The target was an HMG box domain-containing protein from Rhabditida, with the sequence: MEGKRPSETTEAAKRKVVKKKDPNAPKRAMSAFFFWMTENRDRLKKPGMGVADVAKAAGVEWGKLSDKTKWEKLAENDKKRYEKEISQYRGK

The starting design was a 66-residue minibinder, with the sequence: SRAELERQMRLFIETARPYMSPLELEDRFQDLWVEDMRENGLEPVSYREFLRIFRRVLREVKAEHQ

Folding the sequences together gives this model.
Amino acid sequence: MEGKRPSETTEAAKRKVVKKKDPNAPKRAMSAFFFWMTENRDRLKKPGMGVADVAKAAGVEWGKLSDKTKWEKLAENDKKRYEKEISQYRGK
Amino acid sequence: SRAELERQMRLFIETARPYMSPLELEDRFQDLWVEDMRENGLEPVSYREFLRIFRRVLREVKAEHQ
């Protein structure tokens, strides 16, 4: 019947204040490195690691990767996505 | 904590600056930090405070690599 959102009231009151400037603005295109890192984040993340610790571990593996074609293609496609969205967002 | 936030900002900038412009660094770190806070229930900072700290740390890292 009704969806249950346990603790949503309390969590909504605790909502983080770090947020994007304009929620309708398209996200900037992601680099190939960033696609790799986000795809591998769960594997790279160990207890106690923060955002940058994961990025550092990702950078070490990325530097050893000989074939980056998959993620370079993802980045190229995301650049096209961004160009389309930013054009629509700006009205041309 | 603020000290941990700044340490993470600095490390991220040092690591990713070869691959990203300053604007991309800001956007990407913010996205990752917000996601990390949501997963761990950490105390957030305001958007204005976040930007002020990030831009200060970015300037410091740039000066160190002159």
């Amino acid at each position: 019947m009704e969806g249950k959102r346990p603790s949503e009231t309390t969590e909504a009151a605790k909502r983080k204040v770090v947020k994007k400037k304009d929620p309708n603005a398209p996200k900037r295109a992601m680099s190939a490195f960033f696609f790799w890192m986000t795809e591998n984040r769960d594997r790279l993340k160990k207890p106690g690691m923060g955002v940058a610790d994961v990025a550092k571990a990702a950078g070490v593996e990325w530097g050893k990767l000989s074939d980056k074609t998959k993620w370079e293609k993802l980045a190229e496609n995301d650049k096209k996505r961004y160009e389309k969205e930013i054009s629509q967002y700006r009205g041309k | 904590s603020r000290a941990e936030l700044e340490r993470q900002m600095r490390l991220f900038i040092e690591t990713a600056r070869p691959y990203m412009s300053p604007l991309e660094l800001e956007d990407r770190f913010q996205d990752l930090w917000v996601e990390d806070m949501r997963e761990n229930g950490l105390e957030p900072v305001s958007y204005r405070e976040f930007l002020r700290i990030f831009r200060r740390v970015l300037r410091e890292v740039k000066a160190e690599h002159q």

The site lay mostly on the target's helices, where Phe33, Phe34, Met37, Val51, Ala52, Ala55 and Trp62 offered nonpolar surface. It also included the loop residues Met30 and Ser31 and the basic residues Lys27, Arg28, Arg41 and Lys45. The binder met it mainly through helices 1 and 2.

All structures and binding outcomes described here were computed, and none was measured. Each candidate was made from the best design so far, called the reference, and compared with it.

## Candidate 1

The predicted outcome of R28Q, D31L and S46D was a large loss of binding. In the reference, binder Arg28 lay against target Phe34 and hydrogen-bonded to the backbone of target Arg28, while binder Asp31 paired with target Lys20. Binder Ser46 had no stable contact. The candidate could not be placed reliably, possibly because both polar links were disturbed, and was dropped.

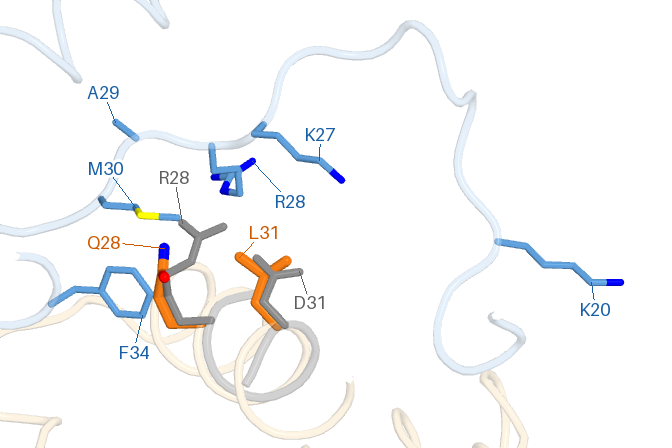
R28Q and D31L near target Lys20, Arg28 and Phe34, with old side chains gray, new ones orange and target residues blue. In every panel, a dashed line is a polar contact in that particular model; the text goes by what most predictions agree on, which may be fewer bonds.

## Candidate 2

For the Q8N, D36E and M37I variant, predicted binding stayed about the same. Binder Gln8 had hydrogen-bonded to target Asp53 and the backbone of Val51 and Ala52, whereas the shorter Asn8 only grazed that region. Binder Glu36 still touched target Val51 but lacked the salt bridge to Lys45, and binder position 37 remained outside the interface. The lost contacts carried no evident cost, and the reference was retained.

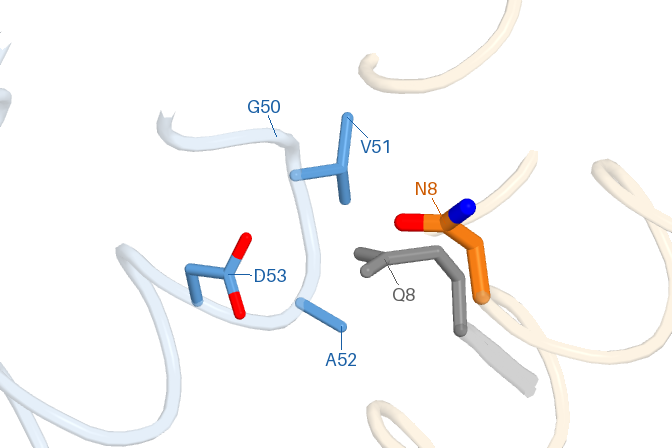
Q8N beside target Gly50, Val51, Ala52 and Asp53.

## Candidate 3

Once L11F, E24G and Y47D were introduced, the design was predicted to bind far more weakly. Binder Leu11 had touched target Ala52 and Lys56, Glu24 had bonded to the backbone of target Ser31, and Tyr47 had touched target Lys21. Glycine removes that bonding side chain and can destabilize a helix, but without a dependable pose no mutation could be singled out. None was kept.

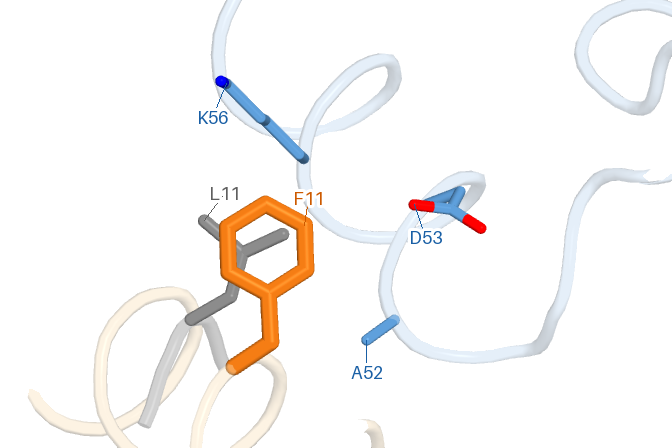
L11F beside target Ala52, Asp53 and Lys56.

## Candidate 4

With T15V, M20L and R28M, the modelled hold on the target tightened. Binder Val15 reached target Lys56 as well as Ala55, and Leu20 kept the contacts with target Phe33 and Phe34. Binder Met28 gave up the arginine's hydrogen bond but lay against both target Phe34 and Met37.

The pose shifted, bringing binder Phe12 onto target Val51 and moving binder Leu32 from target Phe34 to Arg41, among other changes. A better match to the nonpolar surface may explain the gain, although no mutation was isolated. All three entered the reference.

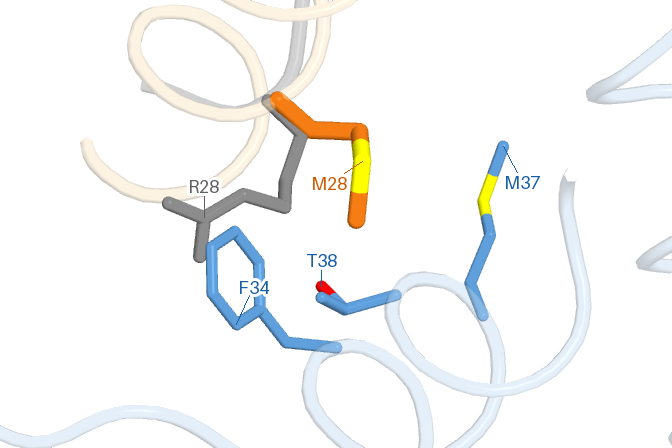
R28M near target Phe34, Met37 and Thr38, with the old binder superposed on the new pose.

## Candidate 5

The L11F, F12Y and V34Y variant was predicted to be a much weaker binder than the reference. Binder Leu11 had touched target Ala52, Phe12 had covered target Val51, Ala52 and Ala55, and Val34 had no regular partner. No reliable complex emerged, and the candidate was set aside. Extra bulk or a buried hydroxyl may have fitted poorly against these small nonpolar residues.

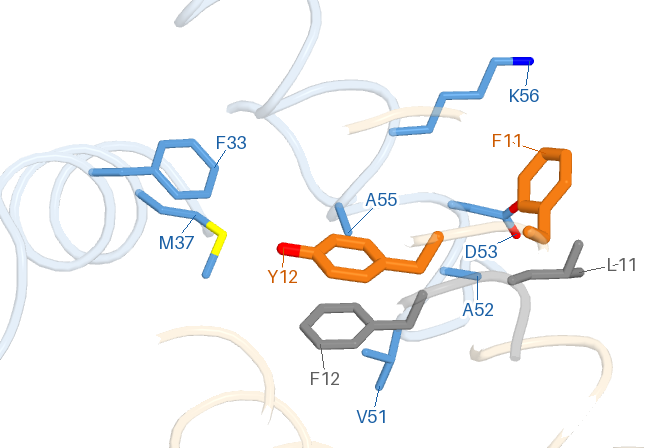
F12Y and L11F near target Val51, Ala52, Ala55 and Lys56.

## Candidate 6

Under L11R, M28F and E39R, computed binding was far worse. Binder Leu11 and Met28 had made nonpolar contacts, and Glu39 had formed a salt bridge with target Lys45. Two new arginines might have been repelled by the basic site, and a rigid ring might not have followed methionine against target Phe34 and Met37. The pose was too uncertain to check either idea, and the reference stood.

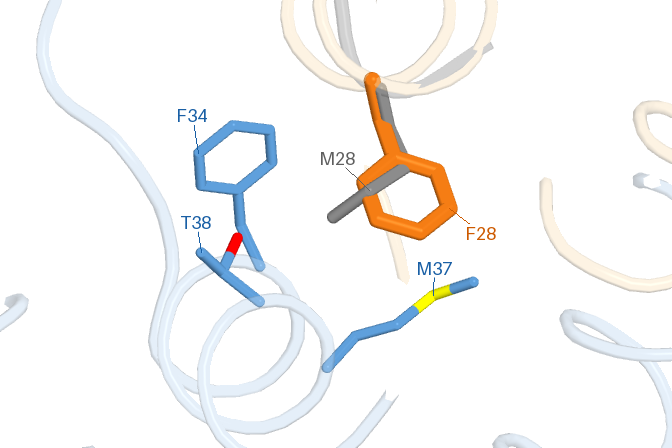
M28F near target Phe34, Met37 and Thr38, with the variant superposed on the earlier pose.

## Candidate 7

The modelled result of L20F, D27F and Y47D was a loss of binding. Binder Phe20 still met target Phe33 and Phe34, Phe27 touched target Met30 in addition to Phe34, and position 47 stayed unengaged. However, binder helix 1 lost contacts with target Ala52 and Trp62, suggesting that the new rings were accommodated at its expense. The mutations were discarded.

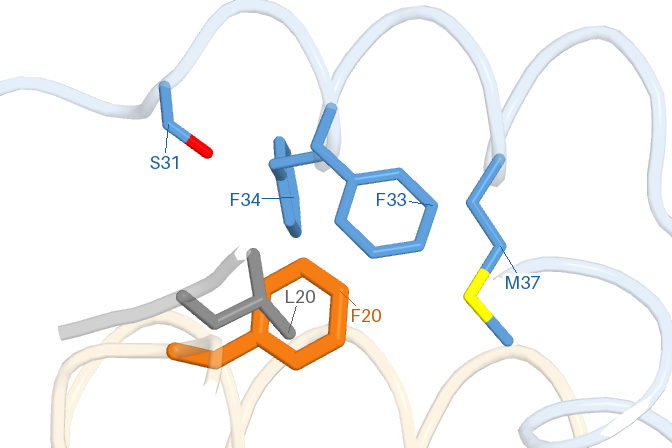
L20F beside target Ser31, Phe33, Phe34 and Met37.

## Candidate 8

For the Q8E and D36E variant, binding was predicted to improve. Binder Glu8 kept the hydrogen bonds to the backbone of target Val51 and Ala52, and Glu36 kept the salt bridge to target Lys45. The pose shifted and binder Leu11 left target Ala52, so the contacts alone did not explain the gain. One possibility is that a carboxylate suited the exposed backbone NH groups at the start of a target helix. Both mutations were carried forward.

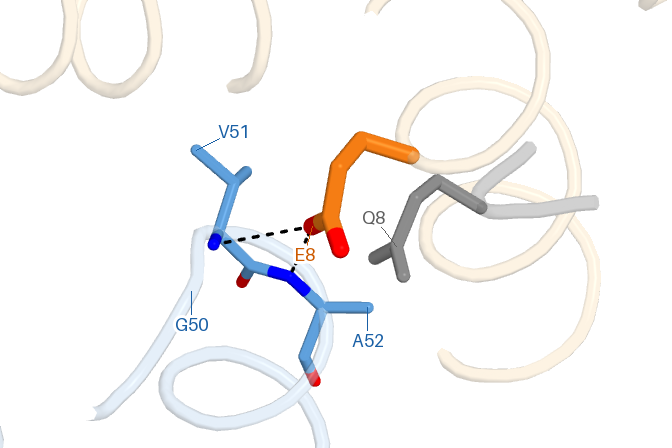
Q8E beside target Gly50, Val51 and Ala52.

## Candidate 9

After Y19F and L51K were introduced, predicted binding was neither clearly tighter nor weaker. Binder Phe19 touched target Phe33, Gly59 and Trp62 just as tyrosine had, which suggested that the hydroxyl contributed little. Binder position 51 made no lasting contact in either form. The reference did not change.

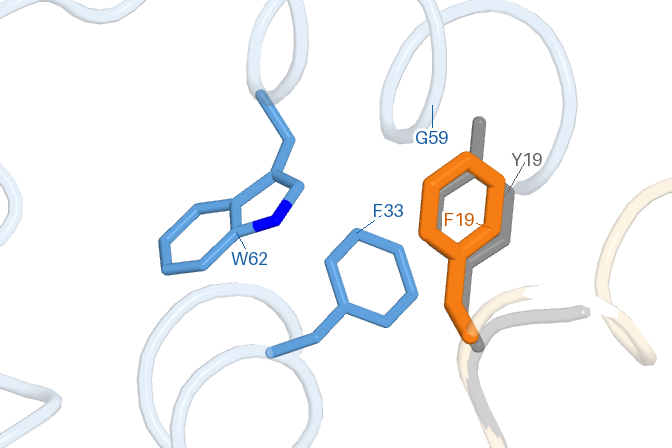
Y19F beside target Phe33, Gly59 and Trp62.

## Candidate 10

With V15Y, Y19F and Y47F, the computed hold on the target was essentially unchanged. In a shifted pose, binder Tyr15 added target Ala52 to its contacts with Ala55 and Lys56, and binder Leu11 regained Ala52. Binder Phe19 kept the tyrosine's partners, while position 47 lost a contact with target Pro6. A large ring apparently fitted at position 15, but the candidate was not adopted.

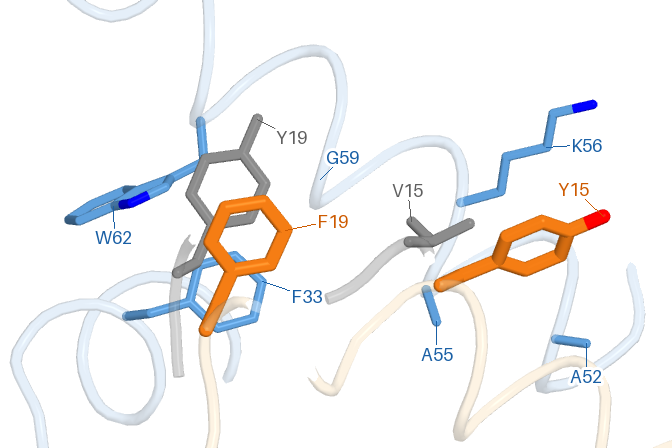
Y19F and V15Y near target Phe33, Ala52, Ala55, Lys56 and Trp62.

## Candidate 11

The V15A, D27G and R55F variant was modelled as a far weaker binder than the reference. The pose moved, and binder Ala15 kept target Lys56 but lost Ala55. Binder Asp27 had paired with target Lys27 and touched Phe34, whereas glycine only brushed target Arg28. Binder position 55 stayed out of contact. Reduced packing, the missing salt bridge and a more flexible helix could each have contributed, and no mutation was retained.

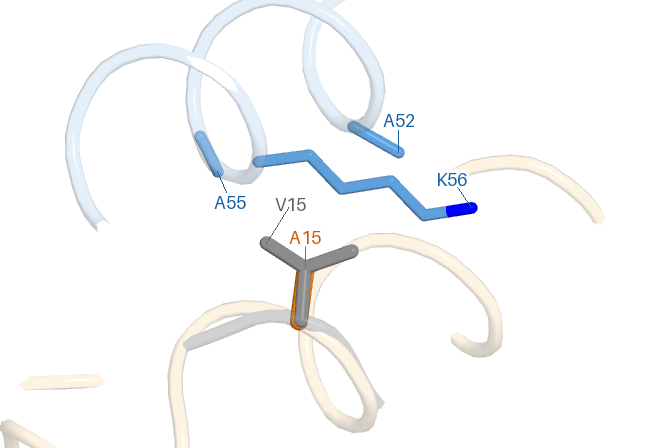
V15A near target Ala52, Ala55 and Lys56, with the old binder superposed on the new pose.

## Candidate 12

Under V15I, M28R and E36D, predicted binding was much worse. Binder Val15 had touched target Ala55 and Lys56, Met28 had lain against target Phe34 and Met37, and Glu36 had paired with target Lys45. The candidate gave no trustworthy pose and was rejected. Returning a charge to the nonpolar contact at position 28 was a plausible cause, although the starting design had accommodated arginine in a different pose.

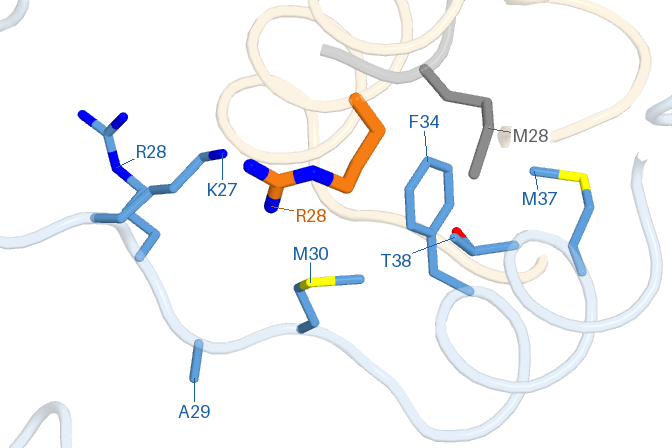
M28R near target Arg28, Met30, Phe34 and Met37.

## Candidate 13

The expected outcome of Y19I and P44Y was a large loss of binding. Binder Tyr19 had spanned target Phe33, Gly59 and Trp62, but isoleucine reached only Phe33. The pose shifted, and binder Asp27 came away from target Phe34. Because binder position 44 had no stable contact before or after, removal of the ring at position 19 was the likelier cause. The reference was kept.

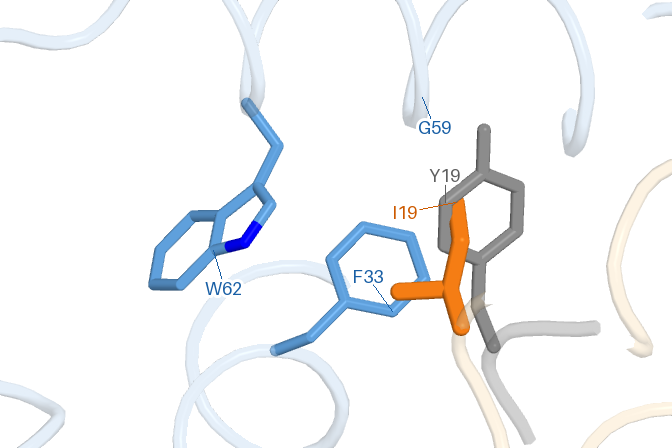
Y19I beside target Phe33, Gly59 and Trp62.

## Candidate 14

For the A16L, Y19F, W33Y and E35D variant, modelled binding improved. Binder Ala16 had scarcely reached target Ala55, whereas leucine packed against target Phe33, Met37 and Ala55. Binder Phe19 retained target Phe33 and Trp62, and binder position 33 remained marginal. Binder Asp35 gained a salt bridge to target Arg41, though close to the like charge of target Asp42.

As the pose shifted, binder Leu11 regained target Ala52 while Phe12 lost it, Leu23 left target Arg28, and Glu36 lost its bridge to target Lys45. Filling nonpolar space at position 16 and the new charge pair may both have helped, but their effects were not separated. All four mutations entered the reference.

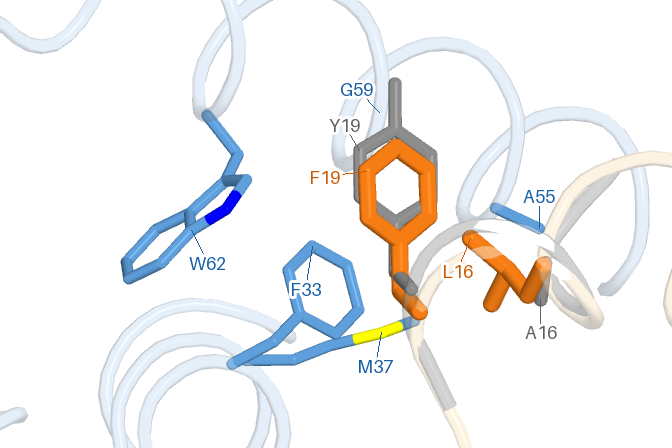
Y19F and A16L near target Phe33, Met37, Ala55 and Trp62.

## Candidate 15

Once F19Y, L20M, M28K and E36D were introduced, predicted binding became far weaker. The binder could not be positioned with confidence, and the reference stood. Three mutations restored residues that earlier designs had accommodated. Suspicion therefore fell on binder Lys28, which put a charge where methionine had touched target Phe34, Met37 and Thr38, although it was not tested alone.

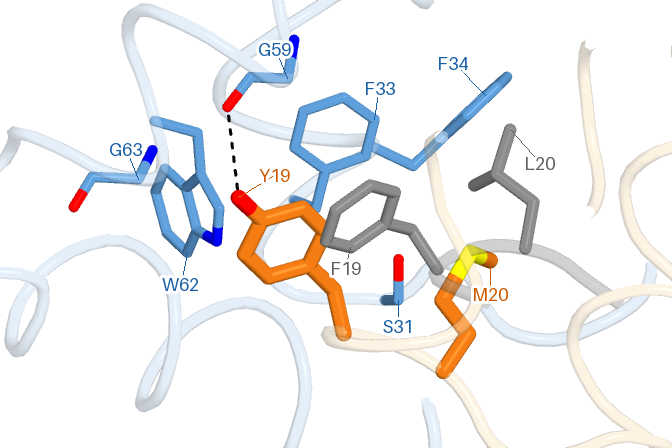
F19Y and L20M near target Phe33, Phe34 and Trp62.

## Candidate 16

With L20Y and R55Q, the modelled hold on the target loosened sharply. Binder Leu20 had rested on target Phe33 and Phe34, while binder Arg55 had no consistent partner on the target. No dependable pose was found, and neither mutation was kept. Together with candidate 7, this suggested that an aromatic ring was a poor fit at position 20.

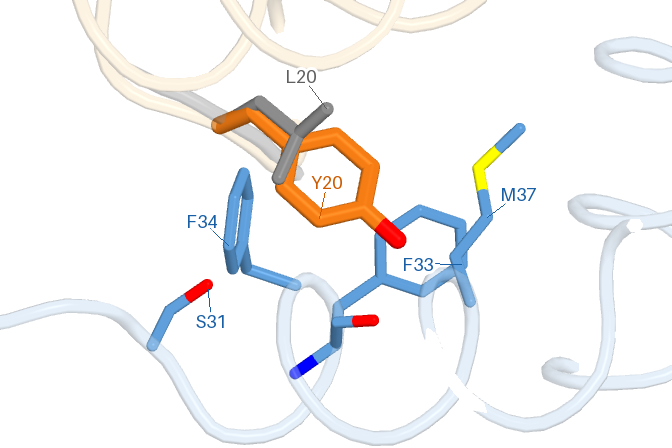
L20Y near target Ser31, Phe33, Phe34 and Met37, with the variant superposed on the earlier pose.

## Candidate 17

The L20K, E24A, M28H and L32D variant was predicted to bind far more weakly than the reference. Binder Leu20, Met28 and Leu32 had together covered a surface that included target Phe33, Phe34, Met37 and Val51, and binder Glu24 had hydrogen-bonded to target Ser31. Making that face polar while removing the glutamate probably explained the lack of a reliable complex. The candidate was dropped.

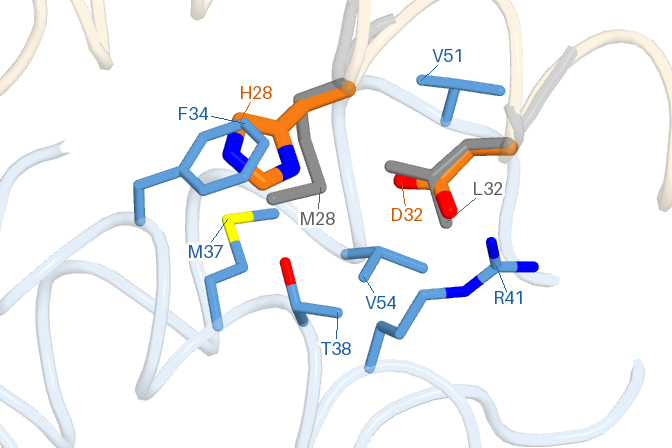
M28H and L32D near target Phe34, Met37, Arg41 and Val51, with the variant superposed on the earlier pose.

## Candidate 18

Under E8W, L23D, M28F and L32W, computed binding was far worse. The mutations removed the binder carboxylate that had bonded to the backbone of target Val51 and Ala52, and the leucine that had touched target Lys27 and Met30. Rings at binder positions 28 and 32 may also have crowded the interface, but the pose was too uncertain to tell. The reference was retained.

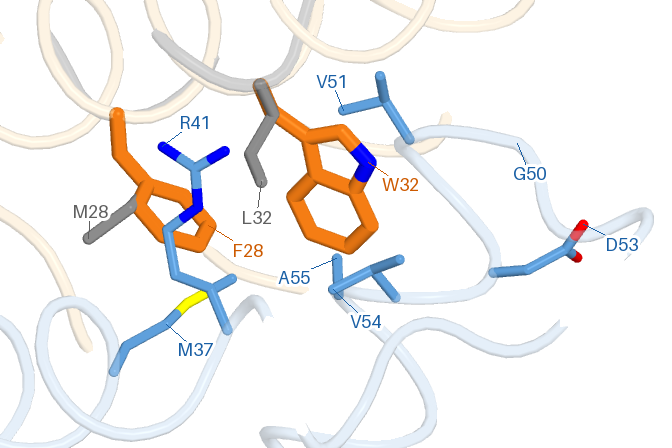
L32W and M28F near target Met37, Arg41 and Val51, with the variant superposed on the earlier pose.

## Final design and target preferences

Candidate 14 was the best design, with predicted binding far better than at the start. It carried Q8E, T15V, A16L, Y19F, M20L, R28M, W33Y, E35D and D36E.

Final sequence: SRAELEREMRLFIEVLRPFLSPLELEDMFQDLYVDEMRENGLEPVSYREFLRIFRRVLREVKAEHQ

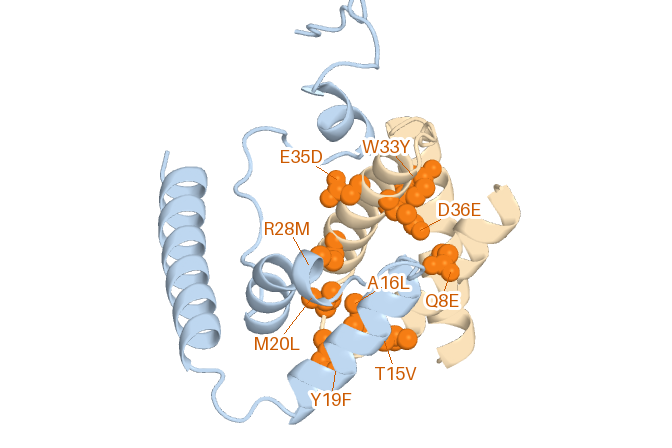
The final complex, with the target pale blue, the binder pale orange and side chains that differ from the start as orange spheres.

The predictions favored a continuous nonpolar face on the binder. Leu11, Phe12, Val15, Phe29 and Leu32 covered the region around target Val51, Ala52 and Ala55. Aliphatic residues or methionine at binder positions 16, 20 and 28 suited the patch formed by target Phe33, Phe34 and Met37. At binder position 19, either phenylalanine or tyrosine supplied a ring that spanned target Phe33 and Trp62.

Around this face, the predictions favored acidic side chains. Binder Glu8 bonded to the backbone of target Val51 and Ala52, and Glu24 to target Ser31. Binder Asp27, Asp35 and Glu39 paired with target Lys27, Arg41 and Lys45, respectively.

The predictions argued against aromatic rings at binder positions 11, 20 and 28, charged or polar replacements at 20, 28 and 32, loss of the ring at 19, and glycine in helix 2. Because every candidate combined mutations, these preferences remained inferences about the individual positions.